# Designing a minibinder for a Dabb family protein

The target is a Dabb family protein from Cytophagales.

Target sequence: MKKNLTLWVVLILTAGFANAQSTTPTRLLRHIVLLTFKEGAPASGIKEVDDSFRNLSVKLKQVKAYETGTVLAEGQSKTITHVYTLGFTSEQDLAGYGASPEHQQHIKIGVSIIERGQAIDYWTTTDPAPSKH

Starting minibinder: EEEELTEEEEERFRRKYDLEIEYIVEHFPDDDEDFKEALYNMLLMIKMMGYGPEYMDLIARFFLEYIKENGKDELIEPVEEVVEEFEEEQ

Structure prediction before any mutation:
Amino acid sequence: MKKNLTLWVVLILTAGFANAQSTTPTRLLRHIVLLTFKEGAPASGIKEVDDSFRNLSVKLKQVKAYETGTVLAEGQSKTITHVYTLGFTSEQDLAGYGASPEHQQHIKIGVSIIERGQAIDYWTTTDPAPSKH
Amino acid sequence: EEEELTEEEEERFRRKYDLEIEYIVEHFPDDDEDFKEALYNMLLMIKMMGYGPEYMDLIARFFLEYIKENGKDELIEPVEEVVEEFEEEQ
Repeated sequence: MKKNLTLWVVLILTAGFANAQSTTPTRLLRHIVLLTFKEGAPASGIKEVDDSFRNLSVKLKQVKAYETGTVLAEGQSKTITHVYTLGFTSEQDLAGYGASPEHQQHIKIGVSIIERGQAIDYWTTTDPAPSKH
Repeated sequence: EEEELTEEEEERFRRKYDLEIEYIVEHFPDDDEDFKEALYNMLLMIKMMGYGPEYMDLIARFFLEYIKENGKDELIEPVEEVVEEFEEEQ
């Protein structure tokens, strides 16, 4: 006698499921660039670097998040440091960004006025945000 | 003068750049000049990020390792030429 081989078709009946807005954090690969400009760097040159980063963030679809700012002054420092924070969804996308022809043109723009740079890469945490209101 | 990297320092640096190295070797056009320009610009960027000359040598070694492991031996001489050019211009 053949055994009852019941094939269950999984019917996904989601009746009553509201369209909940997902608050699950999306993991991002953050690429943070700190650029310290030489003392006396012209404001127009610094703006050109800022504009170039913004242009990359718009042109390259790999860039999923972008923000920028100026590091708050510390003591009597005479140099300006800007922070450029980019987000990617994979390491391959970050590598493609770094190697892209657009990025190659970008790195030339600030060469004469940049004293030093630093880049920091990390994956964001998946811990849930506090729900306190 | 500090001229040697620990194995840990080398592996962190490899992990940071290995995918970009792979991308440059695999996706730049067949023209040796475009490959050499991409490599030169990568060296320039790494120098601007504060890495010393020992890291320039390390990048060159990583390129040659990937190239040899993946049967791209026609790129060996281009890598050596770019590194020499970069060192002369710095």

Nothing here is measured in a lab: every structure and every effect is a computed prediction.

## Candidate 1

What do p.Ala38His and p.Met45Ile do in the binder's second helix? Predicted binding is reduced, so the starting design remains the baseline. Both new side chains turn grazing contacts into packing, His38 against the target's Gln104 and Ile45 against its Ile107. However, the binder's Tyr23 loses the target's Gly96, so the local gains may come at a cost to the first helix.

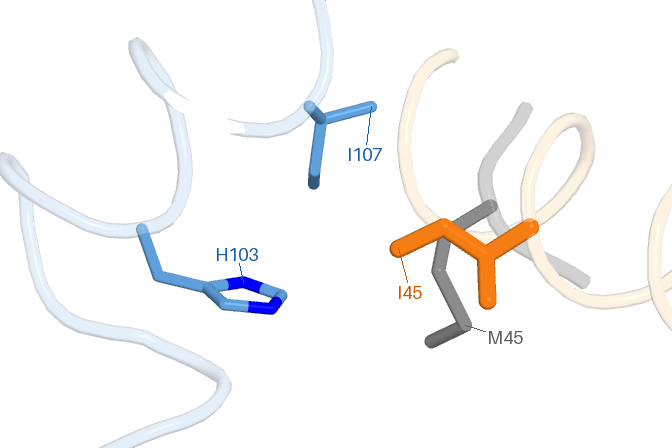
The change p.Met45Ile near the target's His103 and Ile107, with the old side chain gray, the new one orange and target residues blue. Dashes in these pictures mark polar contacts in a single prediction; the discussion ignores those that don't recur across predictions.

## Candidate 2

How does the binder fare with p.His27Phe in the first helix and p.Met49Leu in the second? The predicted effect is positive, and both changes enter the baseline. His27 has no steady partner, whereas Phe27 lies against the target's Pro101, a natural match for an aromatic ring. Leu49 keeps methionine's contacts with the target's Gly117 and Gln118 and adds Ala119.

Elsewhere, the binder's Tyr23 trades the target's Ala99 for Ala95, and Ala38 settles against the target's Gln104. Extra nonpolar packing plausibly explains the gain, though neither change can be credited alone.

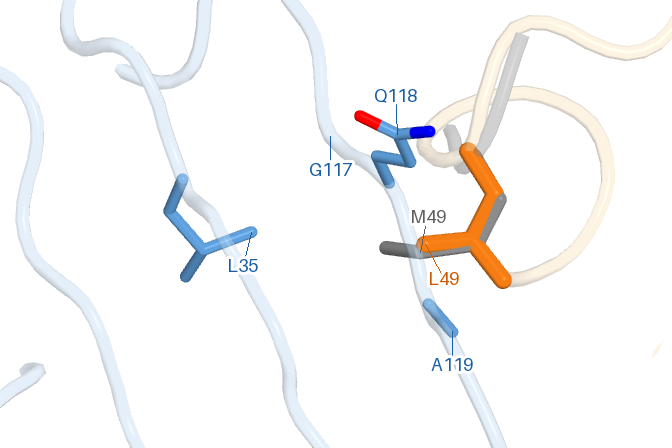
The change p.Met49Leu beside the target's Leu35, Gly117, Gln118 and Ala119.

## Candidate 3

What if the first helix takes p.Leu19His and p.Phe27Val? This candidate is far less likely to bind, by the model, and the baseline stays. In the baseline, Leu19 rests on the target's Glu91 and Phe27 on its Pro101. The candidate has no reliable placement, so we can only suspect that histidine is too polar or valine too short.

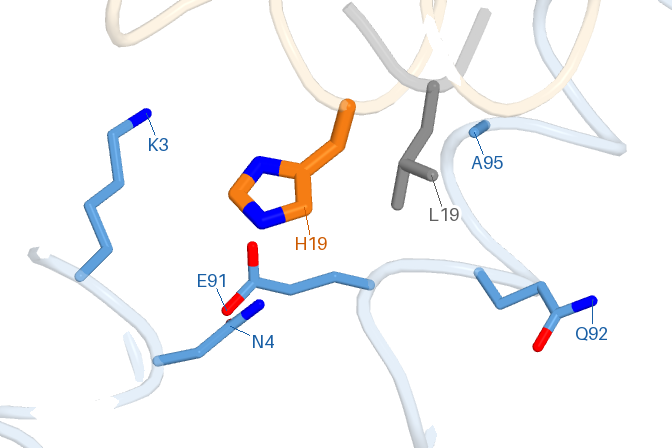
The change p.Leu19His, with the target's Glu91, Gln92 and Ala95.

## Candidate 4

And p.Arg15Lys together with p.Leu49Phe? The pair is predicted to bind much more weakly and is dropped. Neither residue at binder position 15 touches the target steadily. Phe49 keeps the target's Gln118 and Ala119 but exchanges Gly117 for Val33, and the binder shifts. Its Met48 moves from the target's Val111 to Ile114, while Ala38 loses the target's Gln104. The larger ring may be displacing the second helix.

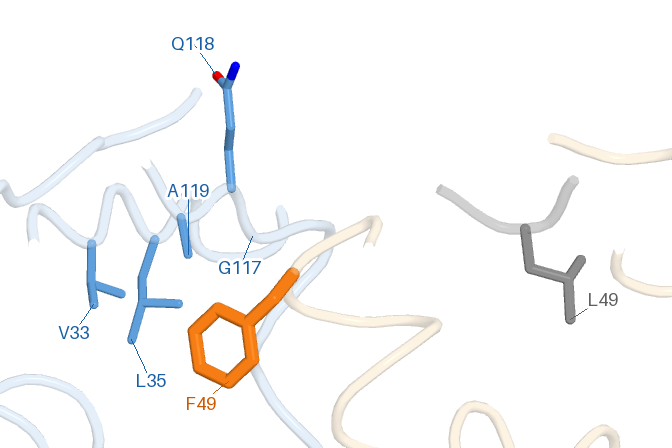
The change p.Leu49Phe near the target's Val33, Gly117, Gln118 and Ala119, with the old binder laid onto the new pose.

## Candidate 5

Where do p.Lys16Leu and p.Phe27Met lead? Predicted binding is sharply reduced, and neither is kept. Lys16 forms a salt bridge with the target's Asp121, which uncharged leucine merely brushes. Met27 lies on the target's Ala99 instead of Pro101. The binder's Ala38 and Leu44 also lose the target's Gln104 and Val111, respectively. Giving up both a charge pair and a ring contact is a plausible cause.

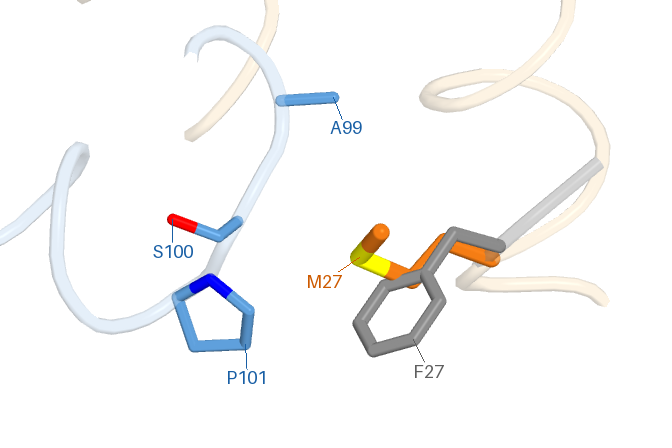
The change p.Phe27Met beside the target's Ala99, Ser100 and Pro101.

## Candidate 6

What happens with p.Arg15Lys, p.Lys16Asp, p.Glu37Asp and p.Ala38Val? The predicted effect is strongly negative, leaving the baseline as it is. No trustworthy complex emerges, but chemistry offers suspects. Asp16 puts a negative charge where lysine pairs with the target's Asp121. Asp37 shortens the side chain that reaches the target's Lys108, and Val38 adds bulk where alanine meets its Gln104.

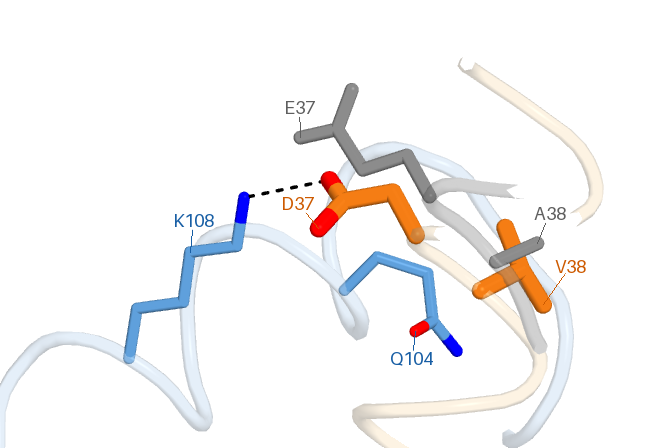
The changes p.Glu37Asp and p.Ala38Val, with the target's Gln104 and Lys108.

## Candidate 7

How about p.Arg15His, p.Lys16Val, p.Leu19Ile and p.Leu44Ile? By the model, binding becomes much less likely, and the set is discarded. The binder's position is uncertain, but valine cannot replace the salt bridge from Lys16 to the target's Asp121. The two leucines, which contact the target's Glu91 and Val111, become isoleucines. Like valine, isoleucine branches close to the backbone and tends to suit helices less well.

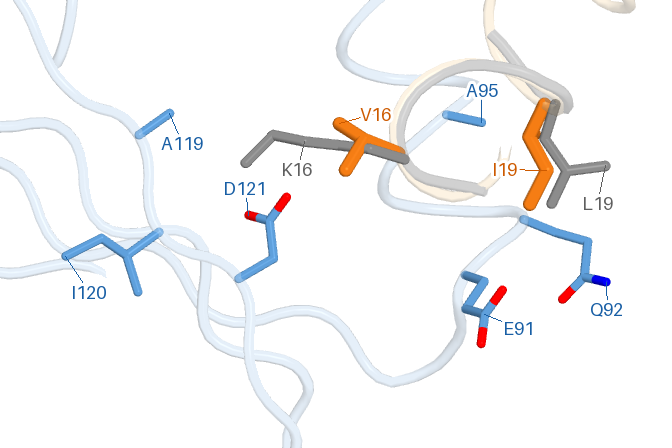
The changes p.Leu19Ile and p.Lys16Val near the target's Glu91, Gln92 and Asp121, with the variant laid onto the earlier design's pose.

## Candidate 8

What follows from p.Ala38Gln and p.Leu49Tyr, both in the second helix? The candidate is predicted to bind far more weakly, so the baseline holds. Both side chains grow, one where alanine meets the target's Gln104 and the other where leucine covers its Gly117 to Ala119. Crowding is conceivable, but without a dependable pose the contacts cannot settle it.

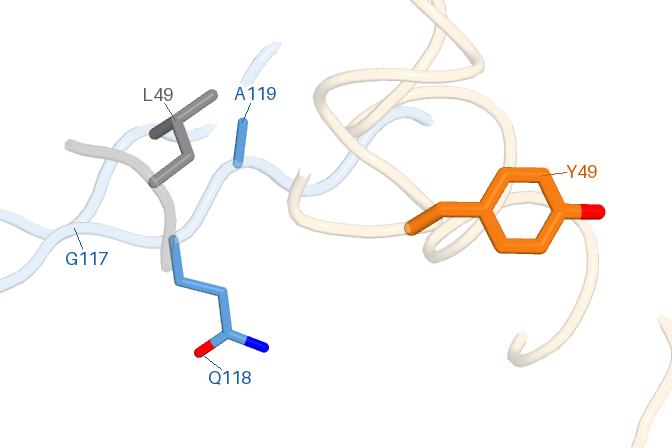
The change p.Leu49Tyr beside the target's Gly117, Gln118 and Ala119, with the variant laid onto the earlier design's pose.

## Candidate 9

Now take p.Phe27Trp, p.Ala38Glu, p.Met45Leu and p.Leu49Ile: what do you expect? Predicted binding falls steeply, and none is adopted. The replaced residues pack against the target's Pro101, Gln104, Ile107 and Gly117 to Ala119, respectively. Reshaping all four may spoil the fit, though no convincing arrangement is found to show how.

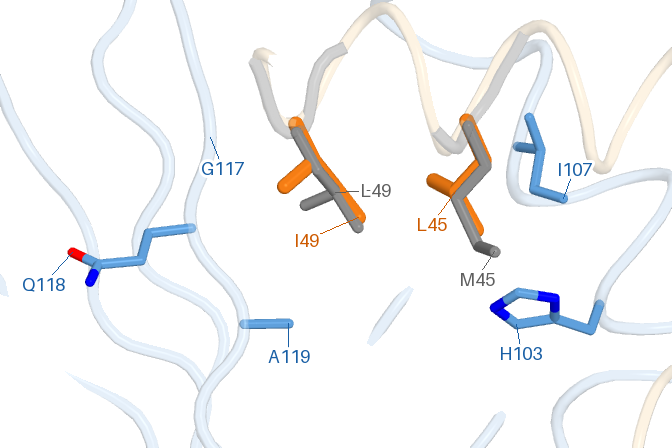
The changes p.Leu49Ile and p.Met45Leu near the target's Ile107 and Gly117 to Ala119, with the variant laid onto the earlier design's pose.

## Candidate 10

What is the effect of p.Tyr23Phe, p.Phe28Trp, p.Glu37Asp and p.Gly50Arg? It is predicted to be strongly negative, and the baseline is retained. The loop positions gain contacts: Trp28 reaches the target's Pro101 and Gln104, while Arg50 hydrogen bonds to the backbone of its Glu115 and leans on its Arg116. Asp37 still pairs with the target's Lys108.

But Phe23 loses tyrosine's contact with the target's Gln92, and the binder's Phe27 and Ala38 lose the target's Pro101 and Gln104. Tryptophan may be displacing its neighbors, so new contacts need not be a net gain.

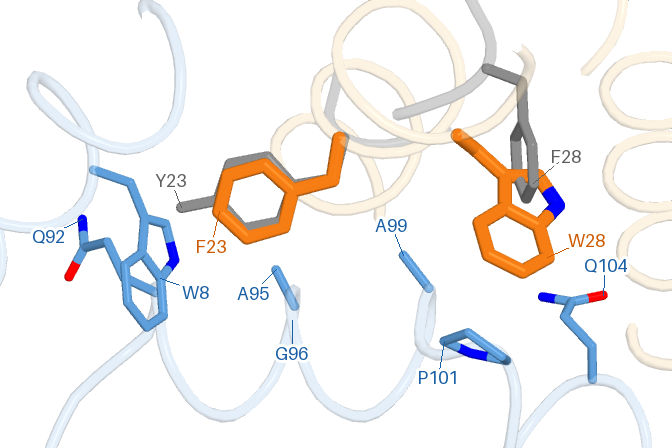
The changes p.Tyr23Phe and p.Phe28Trp near the target's Gln92, Ala95, Gly96, Pro101 and Gln104, with the old binder laid onto the new pose.

## Candidate 11

What comes of p.Phe28Tyr in the loop and p.Asn41Val in the second helix? The binder is predicted to bind more tightly, and this becomes the baseline. Phe28 only grazes the target's Ala99, whereas Tyr28 hydrogen bonds to its Gln104. Val41 gives up asparagine's hydrogen bond to that same glutamine and packs against the target's Gln104, Ile107 and Lys108.

The changes look complementary: tyrosine takes over the polar role, while valine supplies a nonpolar surface. The binder's Ala38 no longer packs against the target's Gln104, apparently an affordable loss.

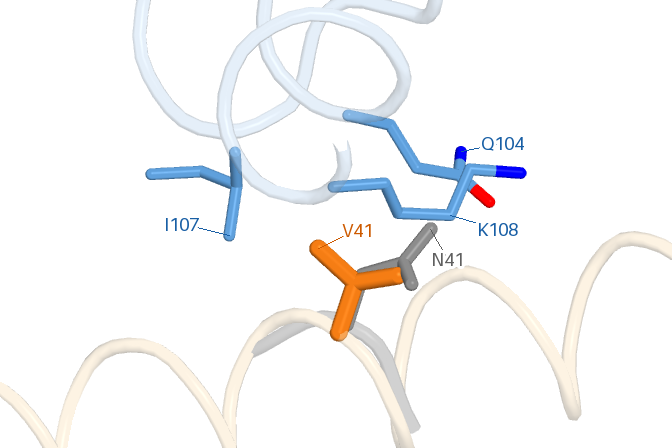
The change p.Asn41Val among the target's Gln104, Ile107 and Lys108.

## Candidate 12

How do p.Lys16His and p.Leu49Tyr compare with this baseline? Predicted binding is reduced, and both are set aside. His16 hydrogen bonds to and packs against the target's Asp121, but the salt bridge is gone, which may explain the decline. Tyr49 preserves leucine's three contacts, and the binder's Met48 gains the target's Leu35. So tyrosine can be accommodated here, although candidate 8 leaves that unclear.

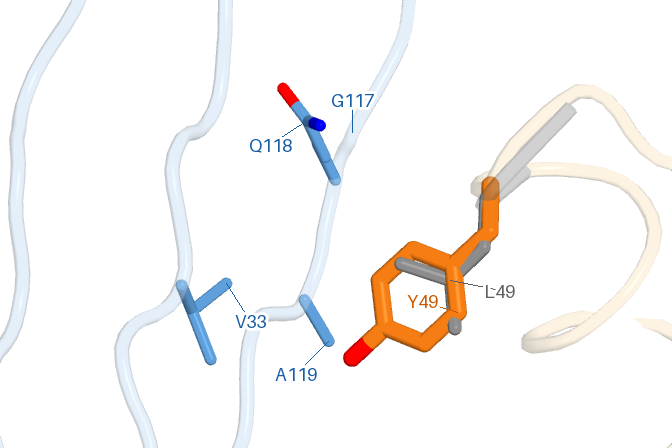
The change p.Leu49Tyr beside the target's Val33, Gly117, Gln118 and Ala119.

## Candidate 13

What about p.Leu19Arg, p.Glu20Arg, p.Ala38Gly and p.Leu44Asp? The model makes this binder far less likely to bind, so nothing carries forward. Its placement is unresolved. Arginines replace residues that lie along the target's helix from Glu91 to Ala99. Gly38 may loosen the binder's second helix, and Asp44 puts a charge where leucine skims the target's nonpolar Val111. No single change can be blamed.

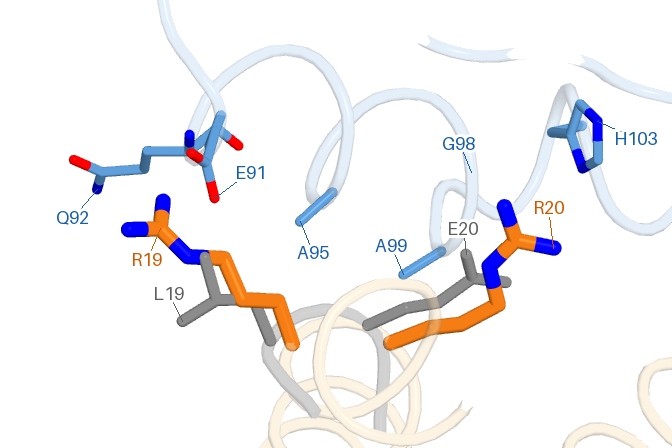
The changes p.Glu20Arg and p.Leu19Arg, with the target's Glu91, Gln92, Ala95, Gly98 and Ala99.

## Candidate 14

What do p.Glu37Asp and p.Leu49His bring? Predicted binding is greatly reduced, and the baseline stands. Asp37 retains the salt bridge to the target's Lys108. His49 keeps the target's Gly117 and Gln118 but loses Ala119, and its polar ring may suit this patch less well than leucine. These modest contact differences do not fully explain so large a drop.

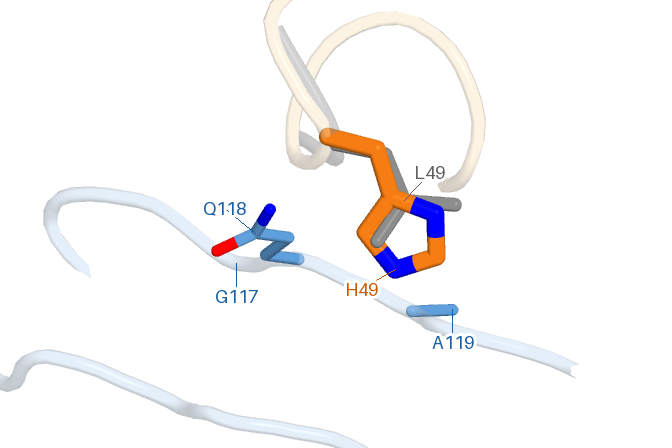
The change p.Leu49His beside the target's Gly117, Gln118 and Ala119.

## Candidate 15

Suppose the first helix carries p.Glu20Ser and p.Tyr23Phe: what then? Much weaker binding is predicted, and the pair is left behind. Glu20 stretches across the target's Ala95, Gly98 and Ala99, while serine scarcely reaches Ala95. Phe23 keeps the target's Ala95 and Gly96 and adds Ala99, but the binder's Val41 loses the target's Lys108. Position 20 may need length to cover these small target residues.

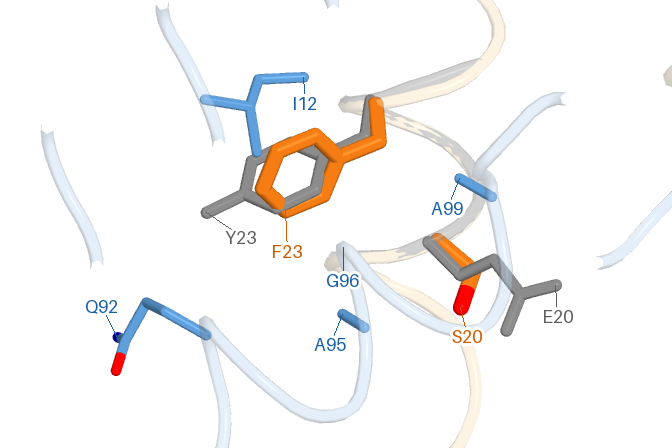
The changes p.Tyr23Phe and p.Glu20Ser near the target's Ala95, Gly96 and Ala99, with the old binder laid onto the new pose.

## Candidate 16

How does the combination of p.Glu20Arg, p.Phe27Tyr, p.Glu37Tyr and p.Met45Arg perform? Its predicted effect is heavily negative, and the baseline is unchanged. No credible pose is available to inspect. Tyr37 cannot form glutamate's salt bridge with the target's Lys108, and Arg45 brings a bulky positive group to where methionine meets its Ile107. Either could matter, as could the two changes in the first helix.

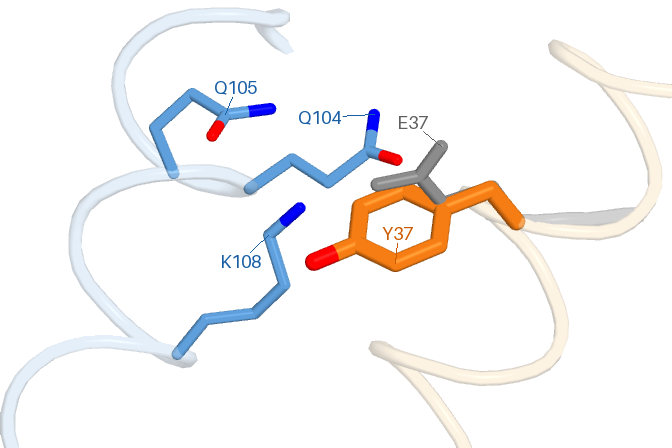
The change p.Glu37Tyr near the target's Gln104, Gln105 and Lys108, with the variant laid onto the earlier design's pose.

## Candidate 17

What results from p.Glu20Asp and p.Val41Ala? The candidate is much less likely to bind, by the model, and is not taken up. Asp20 keeps glutamate's charge and its contact with the target's Ala95, but loses Gly98 and Ala99. Ala41 holds the target's Gln104 and Ile107 but loses Lys108. Although the binder's Tyr23 picks up the target's Ala99, both shortened side chains cover less, which probably accounts for the decline.

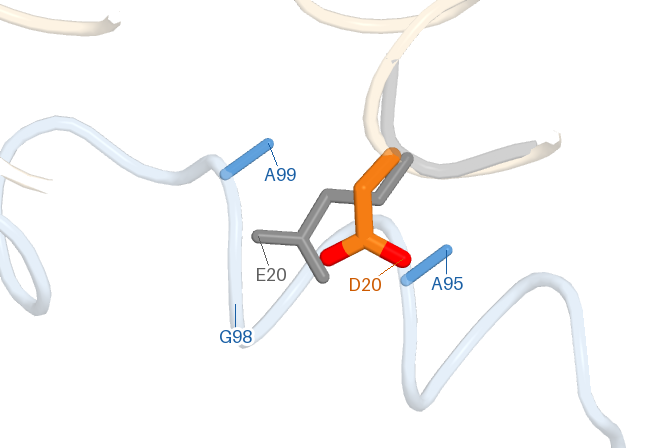
The change p.Glu20Asp beside the target's Ala95, Gly98 and Ala99, with the old binder laid onto the new pose.

## Candidate 18

What do p.Glu20Arg, p.Tyr23Lys, p.Met45Glu and p.Asp57Asn do together? Predicted binding is improved, and all four join the baseline. Arg20 covers the target's Ala95, Gly98 and Ala99 just as glutamate does, suggesting that reach matters more than charge. Its presence in candidates 13 and 16 therefore need not explain their results.

Lys23 keeps tyrosine's contacts with the target's Ala95 and Gly96, and adds packing and a hydrogen bond with Gln92. Glu45, like methionine, rests on the target's Ile107, while position 57, in the third helix, has no steady contact before or after. The new hydrogen bond is a plausible contributor, but it is not tested alone.

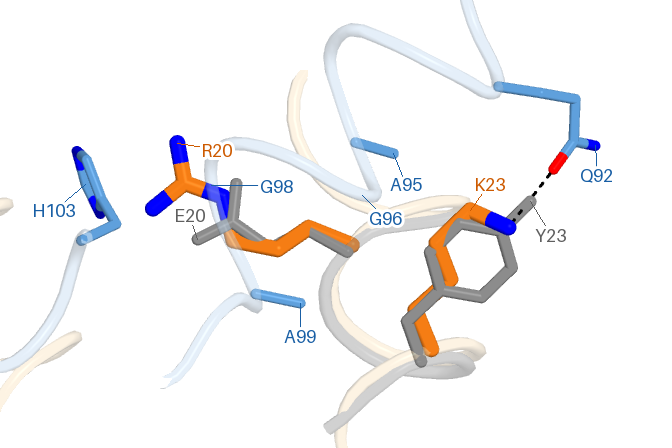
The changes p.Tyr23Lys and p.Glu20Arg along the target's Gln92, Ala95, Gly96, Gly98 and Ala99.

## What does this target want from a binder?

Candidate 18 is the best design overall, combining its own changes with those of candidates 2 and 11. It is predicted to bind much more tightly than the starting design, with a confidently modelled interface.

Final sequence: EEEELTEEEEERFRRKYDLRIEKIVEFYPDDDEDFKEALYVMLLEIKMLGYGPEYMNLIARFFLEYIKENGKDELIEPVEEVVEEFEEEQ

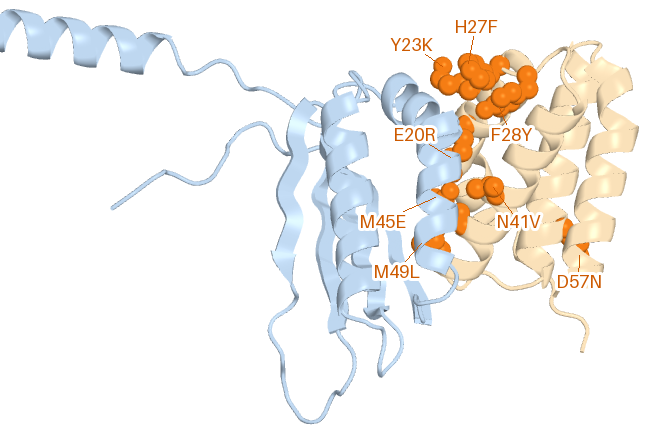
The final complex, with the target pale blue, the binder pale orange and side chains that differ from the start as orange spheres.

On the binder's first helix, the predictions favor a positive Lys16 opposite the target's Asp121, with Leu19 against its Glu91 and Gln92. They favor a long side chain at 20 to span the target's Ala95, Gly98 and Ala99, and lysine at 23 to hydrogen bond with its Gln92. Nonpolar Ile24 and aromatic Phe27 cover the target's Ala99 and Pro101, and Tyr28 in the loop offers a hydrogen bond to its Gln104.

On the second helix, they favor Glu37 opposite the target's Lys108, compact Val41 among its Gln104, Ile107 and Lys108, and an unbranched stem at 45 against its Ile107. Met48 packs on the target's Ile114 and makes a backbone hydrogen bond with its Gly117, while Leu49 covers the target's Gly117 to Ala119.

Because changes always come in groups, the cautions are inferences too. The predictions argue against removing either salt bridge, shortening positions 20, 37 or 41, replacing Phe27 or Ala38, and putting a ring at 49.